Engineer: The target is a DUF1801 domain-containing protein from a Chloroflexota bacterium.

Target sequence: MTESSGDALAFDQHLDATTTPAVADIAWALRLTVLEVYPSAVEWFDPGNGLLAVGSQRAMRDLLFAIIPHKSHVNLQLADGADLANPDGRIEGSGKRIRHVKIRSVEDAGAPWLRAVIALQIAHRAG

Starting minibinder: MSDEEIQSIALRAVLYLSGPPEDYPDFPDDPEEQRAKLRAMLEALLNSGRENIGDEIELVLDEMEDRHDDVAREFRARLRR

Folding the sequences together gives this model.
């Protein structure tokens, strides 16, 4: 496990306080998958939006992902989602560049298709 | 306004623009109401007193292109002055 930060603890406390156990389990599983594919990630909790931001540095321009719990699912926001290969149509959204995938189960939070999407976003920023 | 509050406002604006609408029911469906809300958020960022606030504002403006071009153009011009 990567070194725990105060931001990861704050996110965990947020999940406990504001989500169902099912959504909390999805969000935490998603976080672990992101860190597995992106072990050098910098994480920070955004209390105003109730999300965990993930990127190369603590700055909005360096953000690659956001883990965003909702009532019955978790979104993984993709900073360059419009530019990523989307053969299965799983990447959704209406922003100019920013997109998301919806994660509705712990099984999906660890799925090979999701790991591939995460890797695509990382590779896009690498260059 | 704190760095944390500034980042939250900027990221919220991007979230509204990304959608989906059902995840952000407080963001209106009407384009003119959307522009009014986005303008208010951009005003808050611009008036925050943060030295490098242009970076956050530009990220929001980039996401507004093609849908809210007049607002994006207005705030880009104000950043240069």
């Amino acid at each position: 496990m990567t070194e725990s930060s105060g931001d990861a603890l704050a996110f965990d406390q947020h999940l406990d306080a504001t989500t169902t156990p099912a959504v909390a389990d999805i969000a935490w599983a998603l976080r672990l998958t992101v860190l597995e594919v992106y072990p050098s990630a910098v994480e920070w909790f955004d209390p105003g939006n109730g999300l965990l931001a993930v990127g190369s540095q603590r700055a909005m321009r360096d953000l690659l992902f956001a883990i965003i719990p909702h009532k019955s699912h978790v979104n993984l926001q993709l900073a360059d989602g419009a530019d990523l290969a989307n053969p299965d149509g799983r990447i959704e959204g209406s922003g100019k560049r920013i997109r998301h995938v919806k994660i509705r189960s712990v099984e999906d939070a660890g799925a090979p298709w999701l790991r591939a999407v995460i890797a695509l976003q990382i590779a896009h920023r690498a260059g | 306004m704190s760095d944390e509050e500034i980042q939250s406002i900027a990221l919220r604006a991007v979230l509204y623009l990304s959608g989906p609408p059902e995840d952000y029911p407080d963001f209106p469906d009407d384009p003119e109401e959307q522009r009014a809300k986005l303008r208010a958020m951009l005003e808050a960022l611009l008036n925050s007193g943060r030295e490098n606030i242009g970076d956050e504002i530009e990220l929001v403006l980039d996401e507004m292109e093609d849908r809210h071009d007049d607002v994006a153009r207005e705030f880009r011009a104000r950043l240069r002055r």

Every structure and binding outcome here is a computed prediction, not a measurement.

In the binder's third helix, E63 lies against target K96, R97 and I98 and hydrogen-bonds to their backbone. Would E63Q be a gain or a loss for binding?

Analyst: Neither one, as predicted. Glutamine keeps the bond to I98 and finds another to the backbone of target S94, so the charge appears dispensable. The starting design stays.

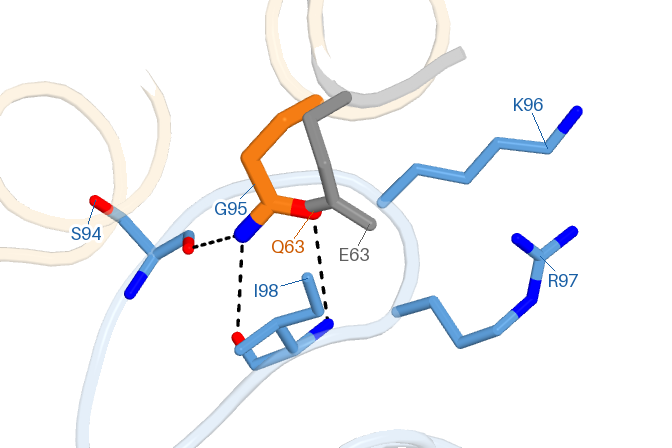
E63Q beside target S94 through I98, with the old side chain gray, the new one orange and target residues blue. The close-ups each come from a single predicted structure, whose polar contacts are dashed; the description keeps to bonds found in a majority of the models.

Engineer: Binder V14 touches target I98, while binder L59 touches target M60 and R61. Would a variant with V14A and L59F bind weaker or stronger?

Analyst: Roughly equal in the predictions, so neither mutation is kept. Alanine nearly loses I98, while phenylalanine reaches target M60, L63 and I98. The larger side chain may compensate for the smaller.

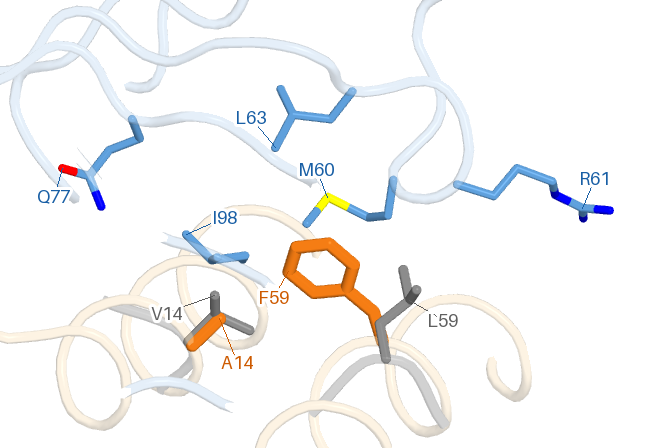
V14A and L59F near target M60, R61, L63 and I98.

Engineer: Binder loop residue E65 rests against target K96. Does E65W weaken or strengthen binding?

Analyst: Neither; predicted binding is steady. Tryptophan only grazes target S94, G95 and K96, apparently finding nowhere to bury its ring.

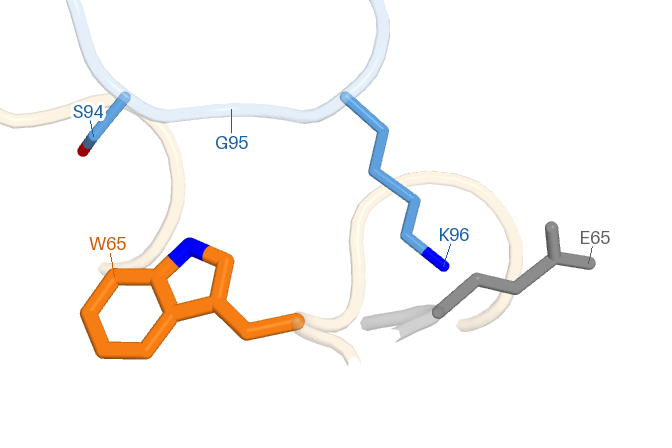
E65W near target S94, G95 and K96, with the old binder laid onto the new pose.

Engineer: In the binder's first helix, S18 hydrogen-bonds through its backbone to target S94. Is S18H a gain or a loss?

Analyst: A predicted loss. Histidine bonds to target H100 and the I98 backbone, but binder residues 17 and 18 lose their bonds to target S94 and G95. The ring probably disturbs a close fit against that loop.

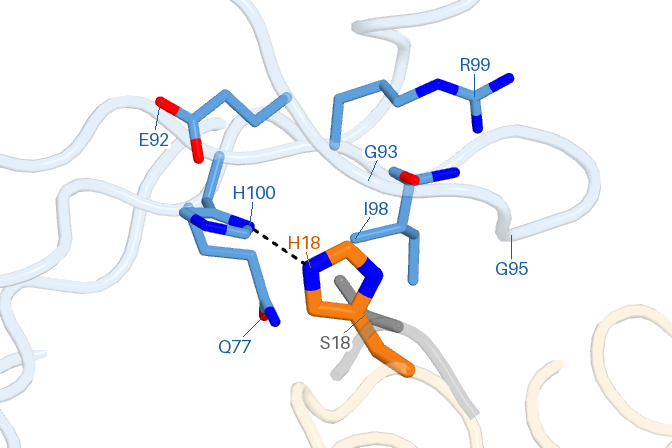
S18H among target G93, I98, R99 and H100.

Engineer: Binder loop residue D23 touches target H70, hydrogen-bonds to H73 and N75, and forms a salt bridge with K102. Would the D23T variant bind weaker or stronger?

Analyst: Weaker, the predictions say. Threonine merely brushes H70 and N75. It likely lacks the charge and reach to serve this polar cluster.

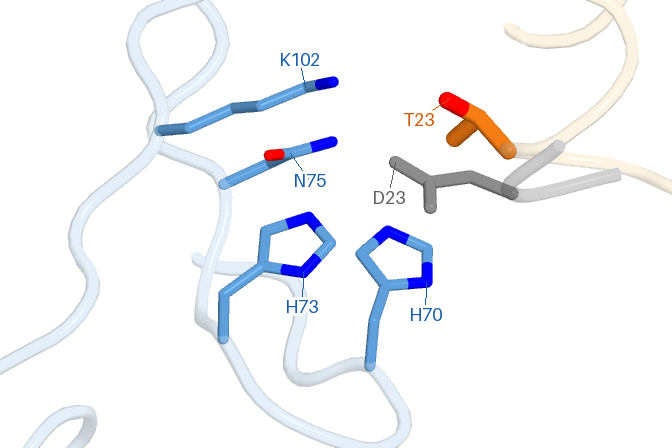
D23T facing target H70, H73, N75 and K102.

Engineer: Binder R12 hydrogen-bonds to target N49, and binder E65 touches target K96. Do R12Q and E65Y together weaken or strengthen binding?

Analyst: Modelled binding holds steady. Glutamine largely lets go of N49, while tyrosine lies along target G95 and K96 and bonds to the S94 backbone. These changes may cancel, or both may matter little.

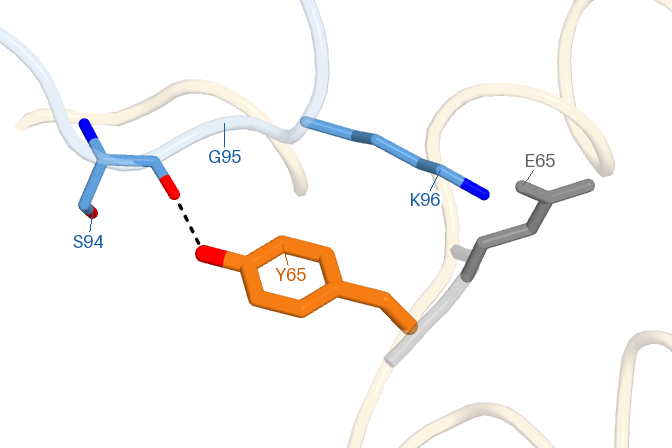
E65Y beside target S94, G95 and K96.

Engineer: Early in the binder's first helix, E4 leans on target P47. Would E4L be a gain or a loss?

Analyst: Neither is predicted. Leucine meets the same proline, which suggests this contact gains little from a more hydrophobic partner.

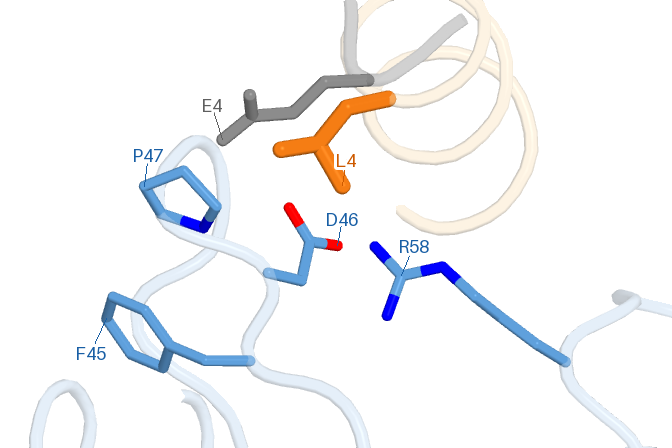
E4L near target F45, D46, P47 and R58.

Engineer: In the binder's third helix, E56 contacts target M60. Would the E56M variant bind weaker or stronger?

Analyst: Probably neither; computed binding is about equal. The new methionine hardly reaches M60, so that contact seems to contribute little.

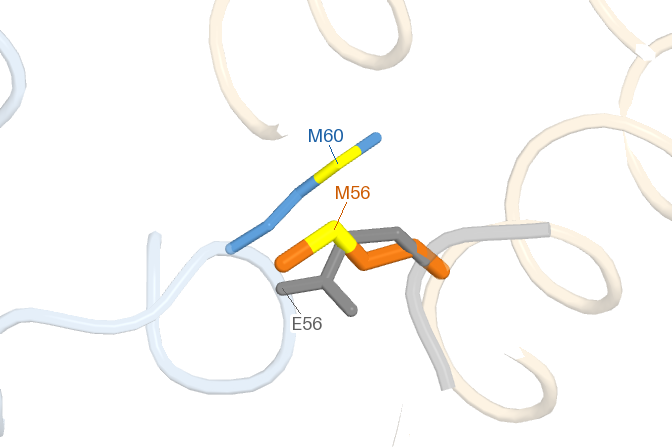
E56M beside target M60.

Engineer: The backbone of binder L17 bonds to target S94 and G95, and binder D23 engages target H70, H73, N75 and K102. Does L17V with D23E weaken or strengthen binding?

Analyst: It weakens predicted binding. Glutamate retains those partners, but valine loses the backbone bonds. A beta-branched residue may sit poorly in this helix, or the longer acid may shift the fit; neither mutation is tested alone.

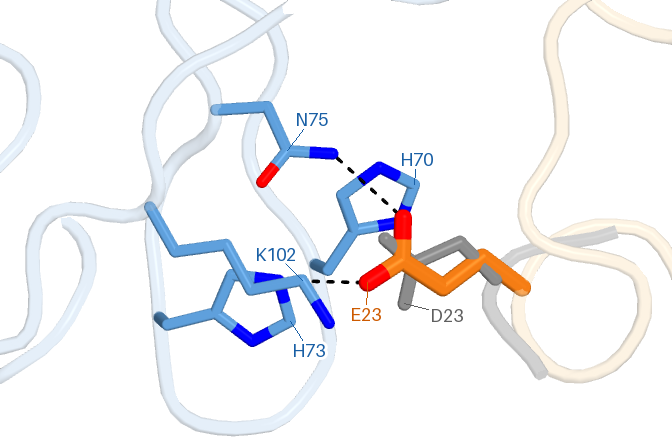
D23E facing target H70, H73, N75 and K102.

Engineer: Back at binder S18, with its backbone bonds to target S94, would S18Y be a gain or a loss?

Analyst: A large predicted loss. Tyrosine touches target I98 and bonds to the R99 backbone, but binder residues 17 and 18 again lose their bonds to S94 and G95. As with histidine, bulk is the likely problem.

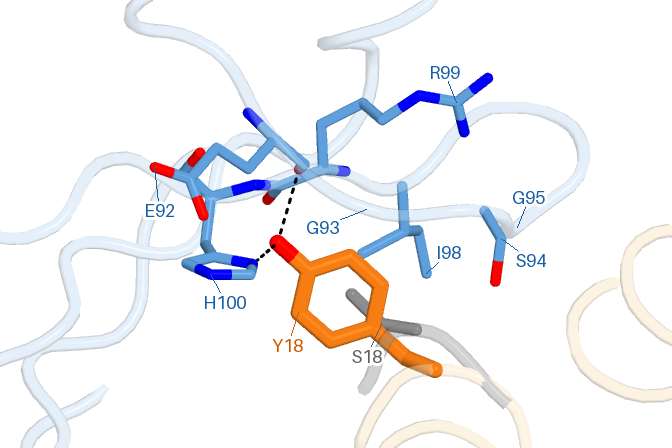
S18Y among target S94, G95, I98 and R99.

Engineer: Binder loop residue R67 only skims target S94 and G95. Would the R67P variant bind weaker or stronger?

Analyst: About the same, by prediction. Proline makes no lasting contact. Binder E65 and D66 release target K96, while binder E63 gains a backbone bond to it, perhaps compensating. The starting design is still the best design so far.

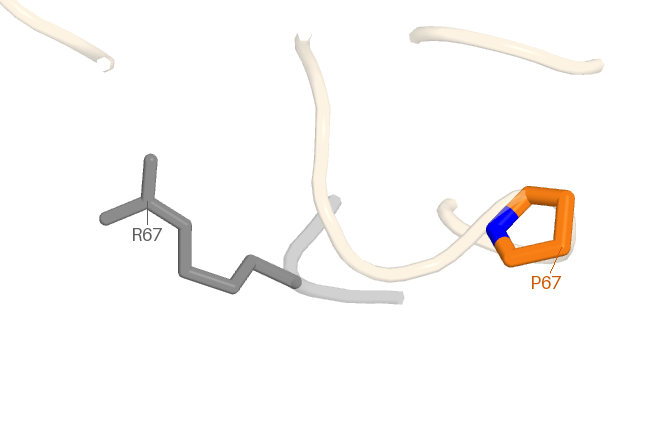
R67P with the old binder laid onto the new pose and no target residue close enough to draw.

Engineer: Binder loop residue P20 sits against target H100. Does P20D weaken or strengthen binding?

Analyst: It strengthens predicted binding. Aspartate hydrogen-bonds to H100 and forms a salt bridge with target K102, which binder E22 now pairs with too. These gains seem to outweigh repulsion from nearby target E92. P20D is carried forward.

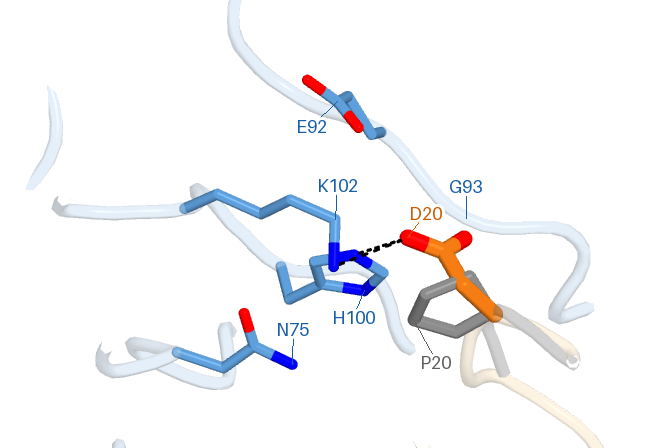
P20D near target E92, H100 and K102.

Engineer: Binder S8 hydrogen-bonds to target D46 and, through its backbone, N49. Binder D62 just grazes target K96 and R97. Would adding S8R and D62A be a gain or a loss?

Analyst: Neither one, as modelled. Arginine trades the D46 bond for contact with target G48 and keeps the N49 bond, plausibly an even exchange. Alanine stays peripheral. Neither mutation is kept.

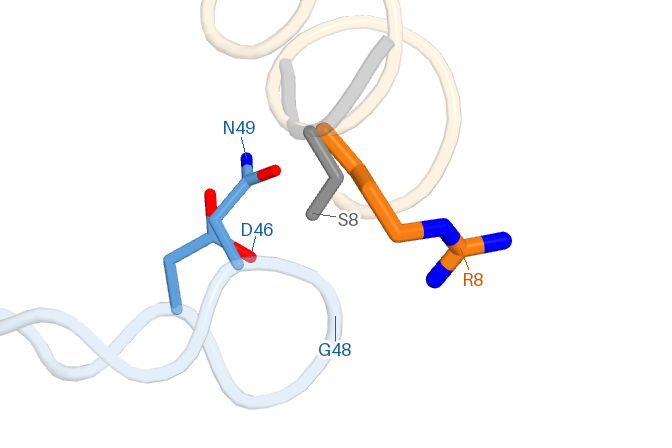
S8R beside target D46, G48 and N49.

Engineer: Binder D20 engages target H100 and K102, while binder E63 bonds to the backbone of target K96 through I98. Would a variant with D20Y and E63D bind weaker or stronger than the best design so far?

Analyst: Far weaker, according to the predictions. Tyrosine bonds to target E92 and G93, but binder positions 20 and 23 both lose their salt bridges to K102. Aspartate at 63 loses the bonds to the target backbone, probably because it is too short. Either mutation could account for much of the drop.

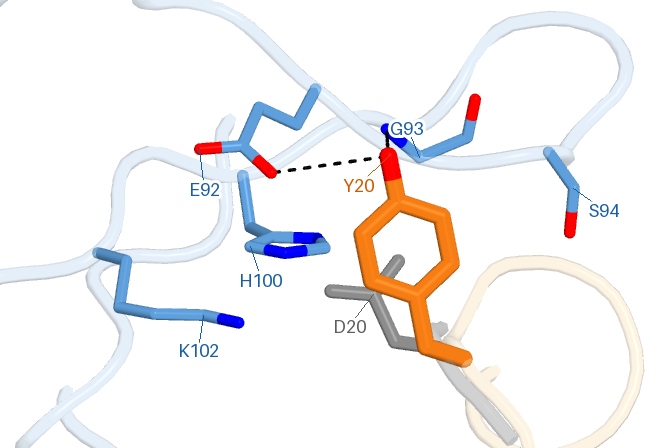
D20Y near target E92, G93, H100 and K102.

Engineer: In the binder's first helix, Q7 lightly brushes target W44, R58, A59 and M60. Binder loop residue N52 has no consistent partner on the target. Do Q7F and N52G weaken or strengthen binding?

Analyst: They are predicted to strengthen it, and both are carried forward. Phenylalanine nestles against target W44, D46, A53 and M60, while glycine stays off the interface. Covering that largely hydrophobic patch is a plausible reason, though glycine could also help by easing the binder's loop.

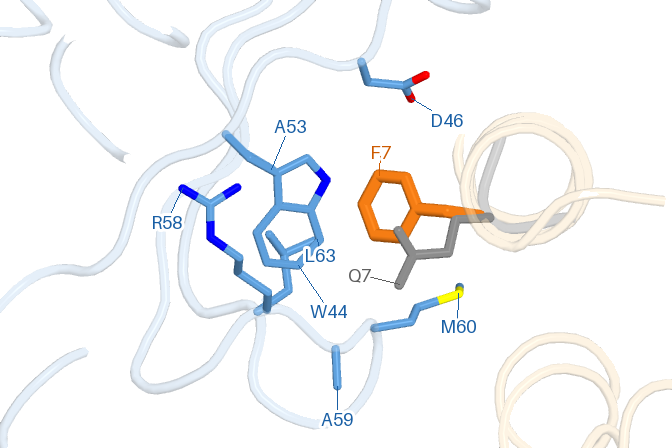
Q7F among target W44, D46, A53 and M60.

Engineer: Binder D55 forms a salt bridge with target R61, and binder E63 still holds the backbone of target K96 through I98. Would D55L with E63K be a gain or a loss?

Analyst: A large loss in predicted binding. Leucine touches R61 without the charge pairing, and lysine retains only a contact with I98. Removing two acids and adding a positive charge likely suits this basic surface poorly, though the two mutations' effects cannot be separated.

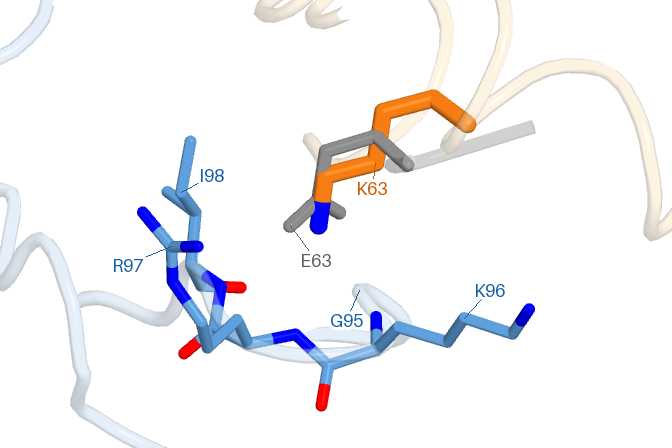
E63K beside target G95, K96, R97 and I98.

Engineer: Which design comes out best overall?

Analyst: The one carrying Q7F, P20D and N52G. It is predicted to bind better than the start, with a confidently modelled interface.

Final sequence: MSDEEIFSIALRAVLYLSGDPEDYPDFPDDPEEQRAKLRAMLEALLNSGREGIGDEIELVLDEMEDRHDDVAREFRARLRR

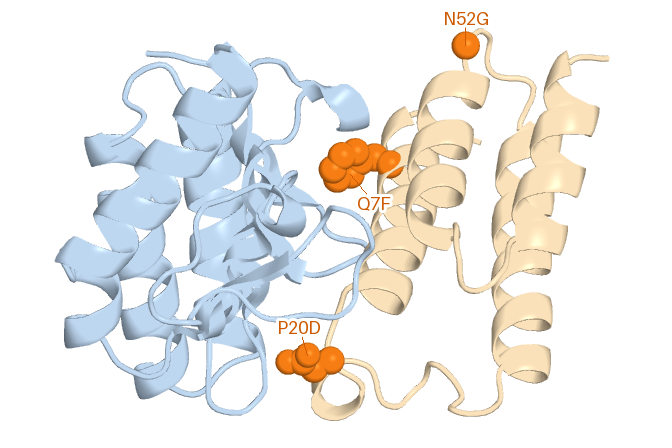
The final complex, with the target pale blue, the binder pale orange and the side chains that differ from the start as orange spheres.

Engineer: What does this target want from a binder?

Analyst: The predictions favor an acidic binder loop, with aspartates at 20 and 23 and support from E22, facing target K102 and its polar neighbors H73, N75 and H100. They also favor binder F7 against the patch around target W44 and M60, though that gain comes paired with N52G. Binder V14 and L59 add hydrophobic contact with M60.

Along the target loop from S94 to I98, they favor a small residue, serine, at binder position 18, and a side chain at 63 that can reach the target backbone and accept hydrogen bonds, as glutamate and glutamine do. Binder positions 4, 8, 12, 56, 62, 65 and 67 tolerate the mutations tried, with no predicted benefit.

The predictions argue against bulky rings at binder position 18 and threonine at 23. With less certainty, because the mutations come in pairs, they also argue against shortening E63 or reversing its charge, removing the acids at 20 and 55, and combining L17V with D23E.